User: What is the target, and where does the binder sit on it?

The target sequence: MSTNGFTYNDIFDNSNVFFEKNGSSVMVLTSNAAIEVCQEATARNLWILGVDGGYWQNPGFKIDGNTSWSRKTKLFNENKLSENNQLAIENIVSDTADGYTAFLVTISD

The starting antibody Fv: VH: QVQLVQSGAEVKKPGASVKLSCKASGYTFGEYHHNWVRQAPGQGLEWIGRINARVDQTSYAQKFQGRATLTADESTSTAYMELSSLRSEDTAVYFCARSDPLEPSRGLDYWGQGTLVTVSS VL: DIQMTQSPSSLSASVGDRVTITCRASQSFGDNLNWYQQKPGKAPKLLIYAISSLQSGVPSRFSGSGSGTDFTLTISSLQPEDFATYYCQQKEGKISTFGQGTKVEIK

A model of the two together, with the target as the first chain:
Amino acid sequence: MSTNGFTYNDIFDNSNVFFEKNGSSVMVLTSNAAIEVCQEATARNLWILGVDGGYWQNPGFKIDGNTSWSRKTKLFNENKLSENNQLAIENIVSDTADGYTAFLVTISD
Amino acid sequence: QVQLVQSGAEVKKPGASVKLSCKASGYTFGEYHHNWVRQAPGQGLEWIGRINARVDQTSYAQKFQGRATLTADESTSTAYMELSSLRSEDTAVYFCARSDPLEPSRGLDYWGQGTLVTVSS
Amino acid sequence: DIQMTQSPSSLSASVGDRVTITCRASQSFGDNLNWYQQKPGKAPKLLIYAISSLQSGVPSRFSGSGSGTDFTLTISSLQPEDFATYYCQQKEGKISTFGQGTKVEIK
């Protein structure tokens, strides 16, 4: 299974290298880093396709499937990229308040 | 004034489905999560699930996974709960209640009046 | 899902008594623990949230404490209007569980 060199030994607290090293779906991010990725994705005209949350176990990432969020089909069909990515951010903020500490973010190509 | 008004009592046969509604007023619907809780006659409270209508995300107690479906319509400020394959054990009063997504430790601060669902042959 | 067990299941007490109700979790979950009061035919009413924070409008004779897996609701001087059933509720992540309830009756 390829993870582009990312493992669950590290968590990242900023969006540095996410785009250059293909962090999509494999780079474990703090809440703030995940939000930065979503904001930068909008600036780059890239869609957030999915967000999965869980707990950082220092080291290790325990995903909670109840946090799974996906791009909204209606917003995609209406070409509302910025609105979609803002909902991803709102999802991350709400899950952070629920006590989740780590996230994976999946972006479009 | 925060208010949650629920749909009227239902009588159903085993094997049927029921869909209950909970209409909110006095607050911005999409800024809150909406929970469903039931109470069988003479029994305690049982949490069914929660919906975040803004991002369309749901969670369910394990017991209800696959039978309960939570939906919502922000334009009408209404939360819905559907329960399928009804059995006599599903006879209960069903409550909706809201929770604050930014302060989730605050619990369920406002509740609807409850809807009695009776399942009998 | 975490199991919550309340004790006692019921109790009788006199006006003025100190009443203690406990709630035990099957595993640790943090501090998202709430207490509710429910009178017959009514929806539950939030009393205490986050273990020990008193909800607005709730009399100061109600208090909450605890940590780990053991939590307590205390009524320092029972009043006639405190006849009700009391429930604890925990939340971890997106999943919540109620205790089975404790019925408080006035002697």

Reply: The target is a colicin transporter from Morganellaceae, possibly just one domain of it. The site is mostly helical, taking in N66, T67 and a stretch from L87 to D98 that includes the acidic E90, D95 and D98. Loop residues S68, W69, K72 and Y100 and strand residue Y55 complete it.

H: and L: mark the binder's heavy and light chains, each numbered sequentially, and residues without a prefix are the target's. All structures and outcomes here are computed, not measured, by comparing predicted interfaces.

User: What does H:V55L in CDR-H2 do to the starting design?

Reply: Predicted binding is unchanged. Valine lies against W69 and N91, and its backbone hydrogen bonds to K72. Leucine keeps all of this and reaches L87, while H:Q57 loses its packing against T67. The gain and loss may cancel, and the starting design remains the current lead.

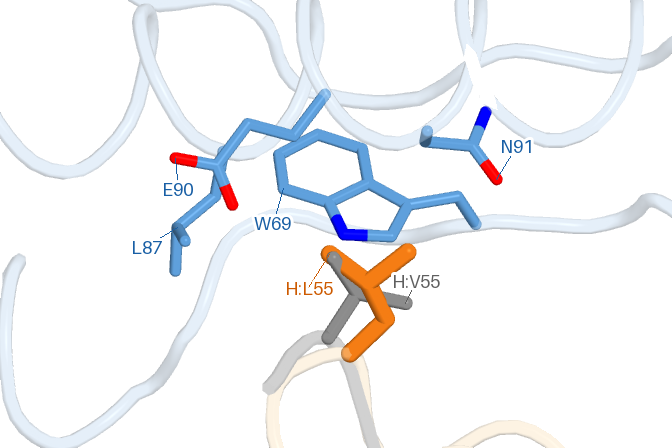
H:V55L near W69, L87, E90 and N91, with the old side chain gray, the new one orange and target residues blue. Only one of the repeated predictions is pictured each time, with dashes for its possible hydrogen bonds; the text goes by what most predictions agree on, which may be fewer bonds.

User: What about H:R54Y, next door?

Reply: Predicted binding is greatly reduced. Arginine rests against L87 and forms a salt bridge with E90, whereas the tyrosine variant cannot be placed reliably on the target. A long, positive side chain probably suits this pairing of a hydrophobic and an acidic residue better than a neutral ring does.

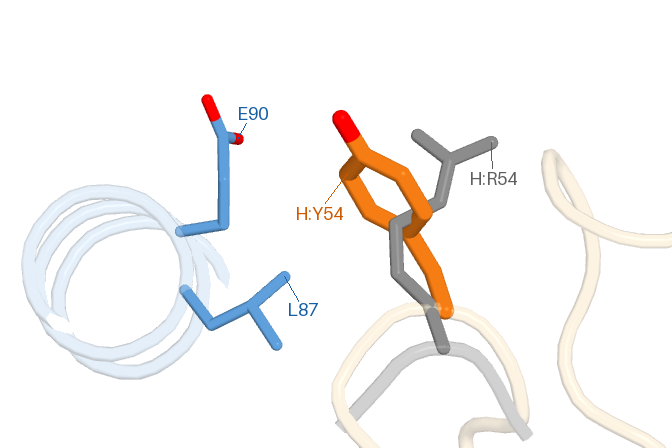
H:R54Y with target residues L87 and E90.

User: And H:S59R, in the same loop?

Reply: The design is predicted to bind much more weakly. Serine only grazes N66, and with arginine no dependable bound structure emerges. The larger side chain may simply lack room.

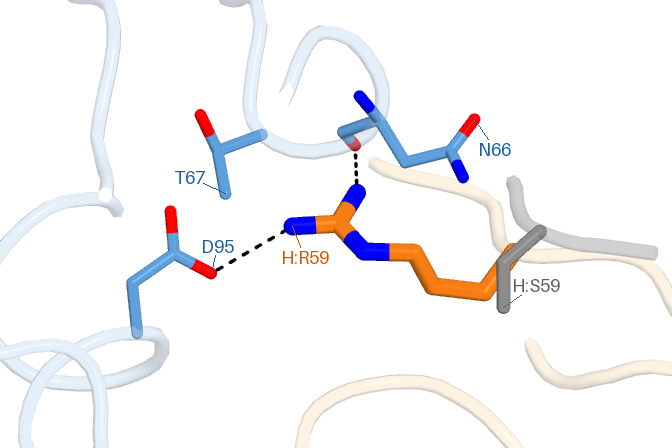
H:S59R with target residues N66, T67 and D95.

User: How does L:G93L in CDR-L3 fare?

Reply: It reduces predicted binding. Glycine sits at the fringe of Y55, D98 and Y100. Leucine presses against G99 and Y100, and H:Q57 gains a hydrogen bond to D95, but the added contact does not pay off. The loop may need glycine's small size or backbone freedom.

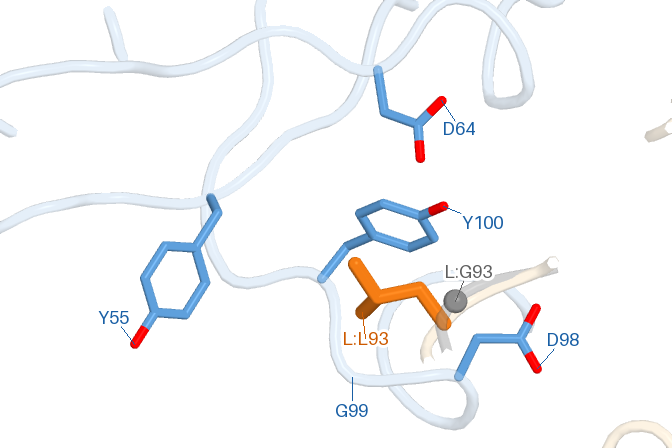
L:G93L with target residues Y55, D64, D98, G99 and Y100.

User: What happens with H:V55I?

Reply: This variant is predicted to bind more weakly. Isoleucine keeps the backbone bond to K72 and the contact with N91, but trades W69 for L87. H:Q57 comes away from T67, as it does with leucine. Since valine and leucine both touch W69, losing that ring may be the difference.

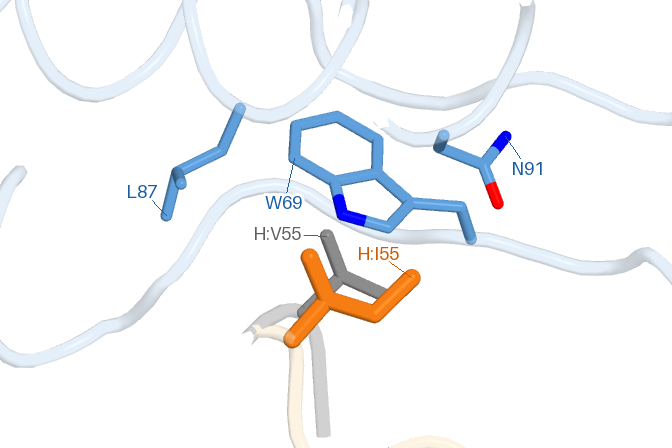
H:V55I with target residues W69, L87 and N91.

User: What comes of H:D56N in CDR-H2?

Reply: Predicted binding is sharply reduced. Aspartate and asparagine both only brush K72, and H:S59 gains contact with N66, so the contacts do not explain the drop. One possibility is that the negative charge matters near K72.

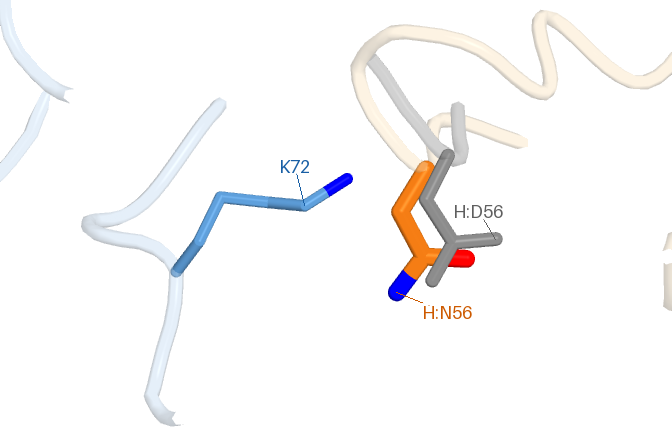
H:D56N with target residue K72.

User: And L:I95L in CDR-L3?

Reply: Predicted binding stays about the same. Either side chain makes only glancing contact with N66, and H:V55 picks up L87. These similarly sized hydrophobic residues appear interchangeable here, and the current lead keeps isoleucine.

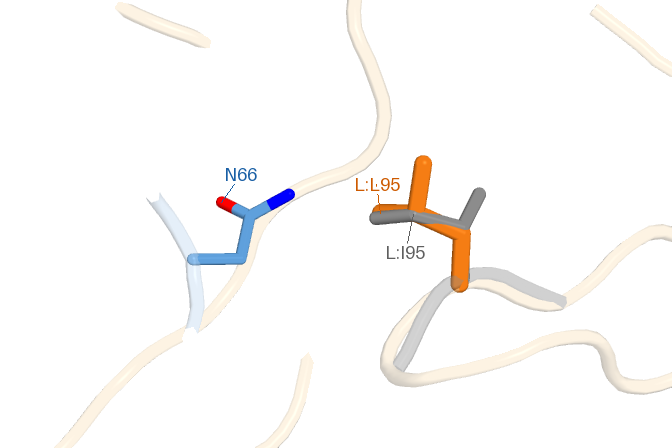
L:I95L with target residue N66.

User: What does L:G93R do?

Reply: It greatly reduces predicted binding. Glycine's light contact with Y55, D98 and Y100 gives way to a complex too uncertain to interpret. Together with the leucine trial, this suggests that bulk is unwelcome here, even when it carries a charge complementary to D98.

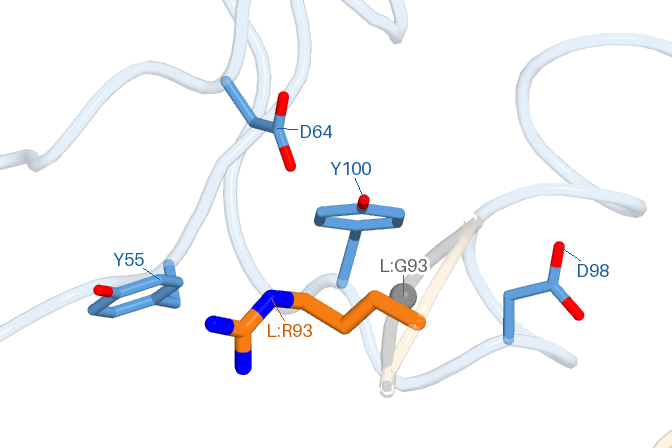
L:G93R with target residues Y55, D64, D98 and Y100.

User: How about H:H33L in CDR-H1?

Reply: Predicted binding is improved, and this becomes the current lead. Histidine hydrogen bonds to S94, while leucine has no lasting contact with the target, so the contacts do not account for the gain. Leucine might help the neighboring loops settle, and the bond to S94 seems dispensable.

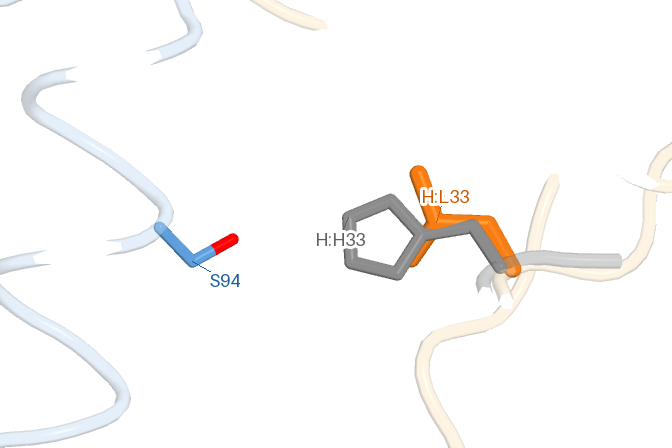
H:H33L with target residue S94.

User: What is the effect of L:K94R in CDR-L3?

Reply: The variant is predicted to bind far more weakly. Lysine lies along N66, T67 and Y100, forms salt bridges with D95 and D98, and bonds to Y100 through its backbone. Arginine keeps most of that and adds hydrogen bonds to N91 and the backbone of N66 and T67, but it loses D98.

CDR-H2 also gives up the H:R54 contact with L87, the H:Q57 bond to the T67 backbone, and a salt bridge that H:D56 makes with K72 in the current lead. The broader tip of arginine may disturb the fit across both chains.

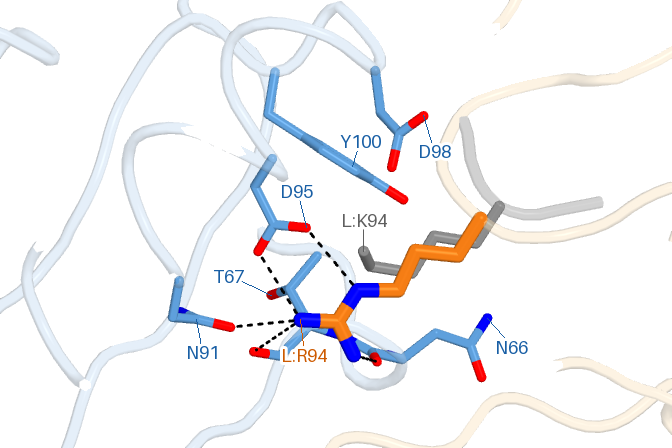
L:K94R with target residues N66, T67, N91, D95, D98 and Y100.

User: And L:K94I?

Reply: Predicted binding is essentially unchanged, so lysine stays. Isoleucine gives up the salt bridges but keeps the packing against N66, T67 and Y100 and the backbone bond to Y100. H:R54 loses L87 and H:Q57 loses its packing against T67, but hydrogen bonds appear from the H:V55 backbone to W69, from H:Q57 to D95 and from H:S59 to the N66 backbone. These may compensate for the missing charge.

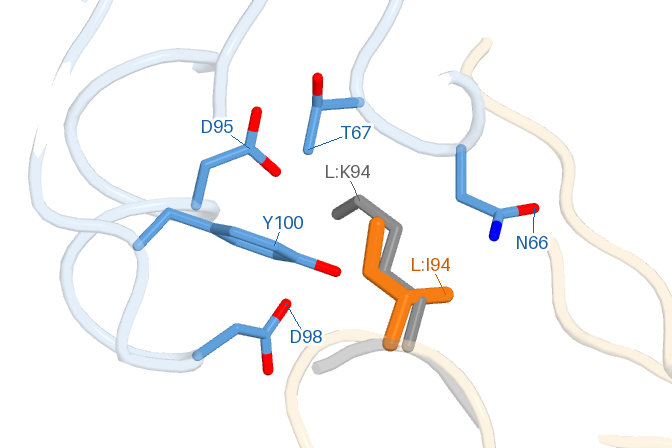
L:K94I with target residues N66, T67, D95, D98 and Y100.

User: What about L:K91R, also in CDR-L3?

Reply: It makes no real difference to predicted binding and is not carried forward. Arginine preserves lysine's salt bridge with D98 and adds a hydrogen bond to that residue's backbone, while H:S59 meets N66. Either positive side chain seems to serve.

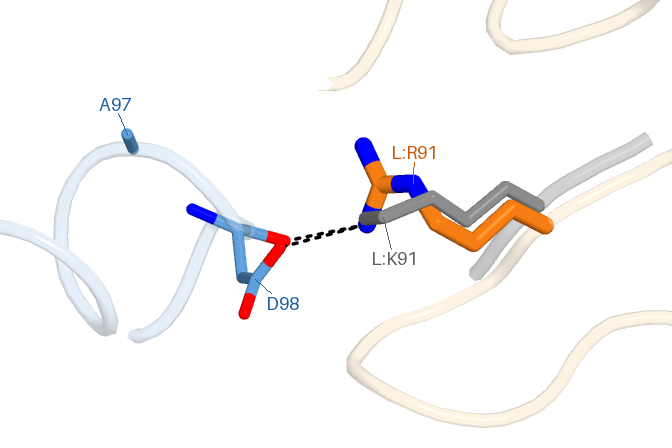
L:K91R with target residues A97 and D98.

User: What does H:P101I in CDR-H3 do?

Reply: The design is predicted to bind more tightly, so this edit joins H:H33L in the current lead. Proline only skims S94 and A97, whereas isoleucine settles against S94. Fuller coverage of the helix probably outweighs the accompanying loss of the salt bridge between H:D56 and K72.

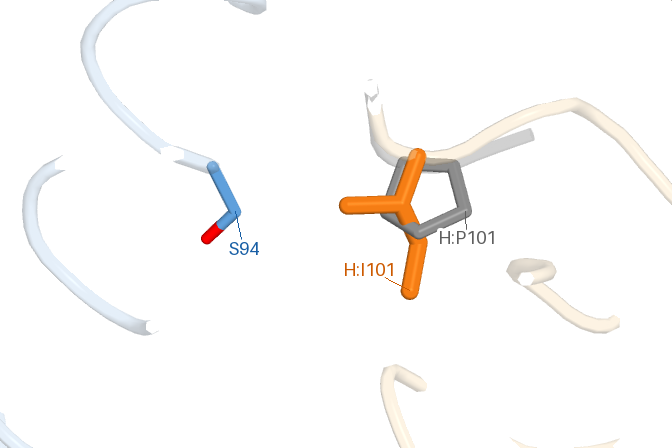
H:P101I with target residue S94.

User: How does L:K94L compare?

Reply: Predicted binding is reduced. Leucine lies against N66, T67, D98 and Y100 and keeps the backbone bond, but cannot form lysine's salt bridges. H:Q57 trades its packing against T67 for a bond to D95, and H:P104 meets D98. The new bonds from H:V55 and H:S59 seen with isoleucine do not appear, which may leave the lost charge uncompensated, although that trial used an earlier lead.

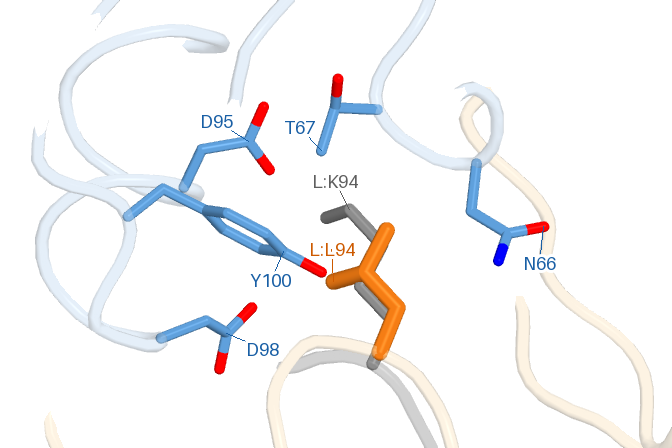
L:K94L with target residues N66, T67, D95, D98 and Y100.

User: And L:K94P?

Reply: Proline here is predicted to bind more weakly than lysine. It still touches N66 and Y100, but loses T67, the salt bridges and the backbone bond to Y100, plausibly because it has no backbone NH to donate. H:Q57 again exchanges packing against T67 for a bond to D95, which apparently does not cover the losses.

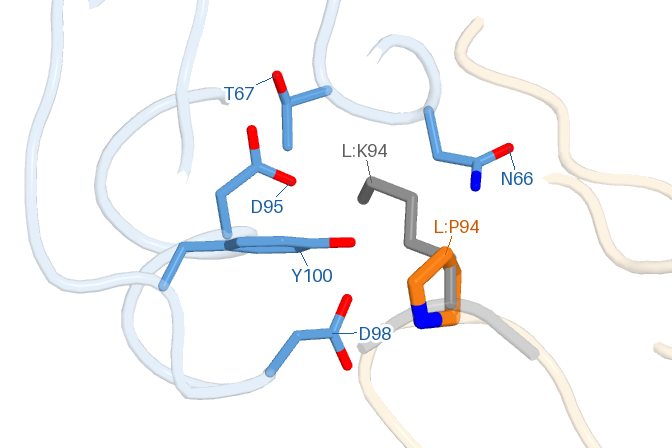
L:K94P with target residues N66, T67, D95, D98 and Y100.

User: What happens with H:Q57N in CDR-H2?

Reply: It improves predicted binding and is carried into the current lead. Glutamine rests on T67 and hydrogen bonds to N91 and the backbone of T67 and S68. Asparagine instead bonds to the N66 backbone. The shorter amide may fit with less strain, though the contacts alone would not suggest a gain.

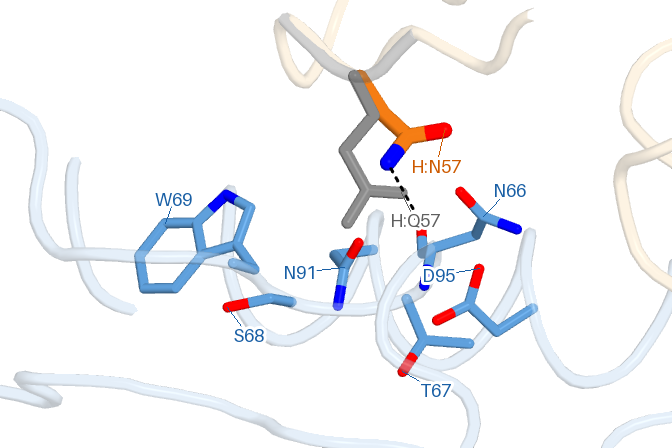
H:Q57N with target residues N66, T67, S68, W69, N91 and D95.

User: What about L:I95G?

Reply: Predicted binding is much reduced. Isoleucine's faint contact with N66 disappears, and farther away H:R50 loses its salt bridge with D98 and H:R54 leaves L87. Since leucine is tolerated here, a hydrophobic side chain probably supports the binder's own loops, helping other residues reach the target.

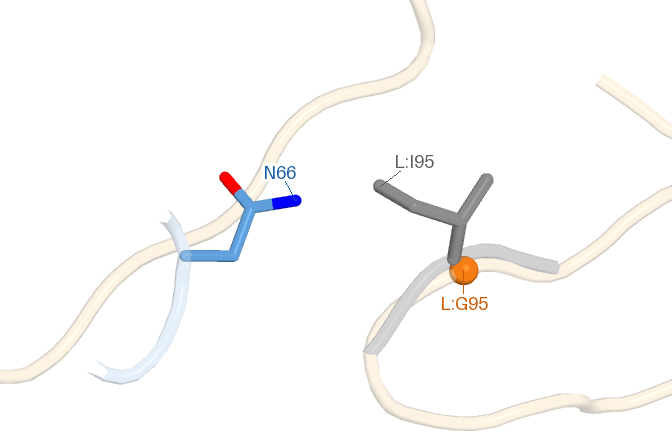
L:I95G with target residue N66.

User: And H:N52L in CDR-H2?

Reply: This design is predicted to bind much more weakly. Leucine, like asparagine, only grazes S94, but its surroundings change. H:V55 gains L87 and H:D56 regains its salt bridge with K72, while H:N57 switches from the N66 backbone to N91 and L:K94 loses its salt bridge with D98. Asparagine's polar side chain may help hold the loop in shape.

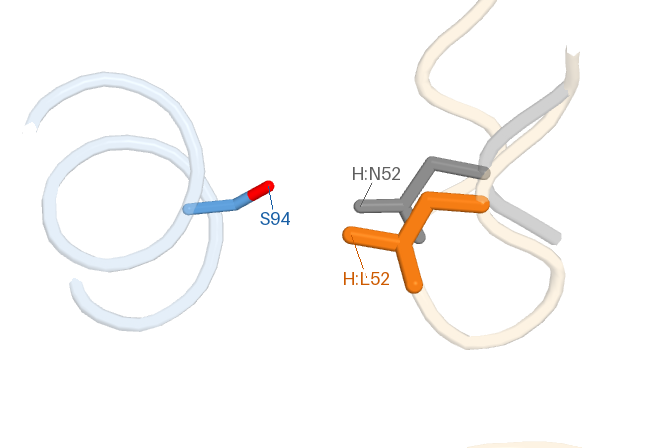
H:N52L with target residue S94.

User: Which design comes out best overall?

Reply: The one combining H:H33L, H:P101I and H:Q57N. It is predicted to bind much more tightly than the starting design, and its modelled interface is confident.

Its sequence: VH: QVQLVQSGAEVKKPGASVKLSCKASGYTFGEYLHNWVRQAPGQGLEWIGRINARVDNTSYAQKFQGRATLTADESTSTAYMELSSLRSEDTAVYFCARSDILEPSRGLDYWGQGTLVTVSS VL: DIQMTQSPSSLSASVGDRVTITCRASQSFGDNLNWYQQKPGKAPKLLIYAISSLQSGVPSRFSGSGSGTDFTLTISSLQPEDFATYYCQQKEGKISTFGQGTKVEIK

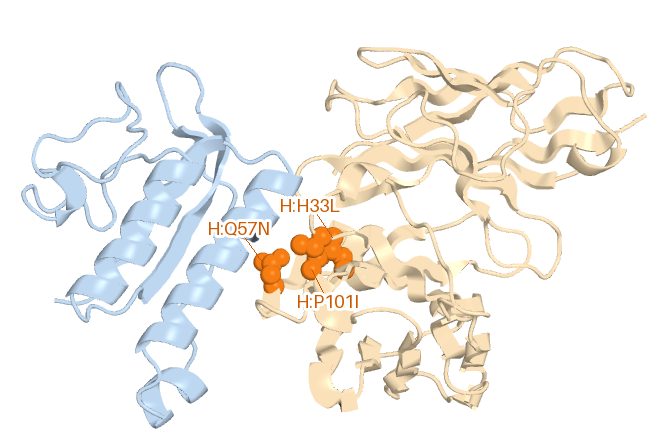
The final complex, with the target pale blue, the binder pale orange and side chains that differ from the start as orange spheres.

User: So what does this target want from a binder?

Reply: The predictions favor positive side chains facing the acidic helix: H:R54 at E90, H:R50 and lysine or arginine at L:91 beside D98, and L:K94 between D95 and D98. L:K94 also lies along N66, T67 and Y100, and only isoleucine matches it among the replacements tried.

Around these charges, they favor hydrophobic coverage from H:I101 at S94 and H:P104 at A97 and D98. Valine or leucine suits H:55, near N91 and with its backbone bonded to K72, and a short amide at H:57 reaches the N66 backbone. Residues with little direct contact matter too, with a preference for leucine at H:33, asparagine at H:52, aspartate at H:56 and isoleucine or leucine at L:95.

The predictions argue against bulk at L:93, arginine at H:59, tyrosine at H:54, isoleucine at H:55, glycine at L:95, and arginine, leucine or proline at L:94. Extra contacts or added positive charge do not by themselves improve predicted binding, and seem useful only where the surrounding loops keep their fit.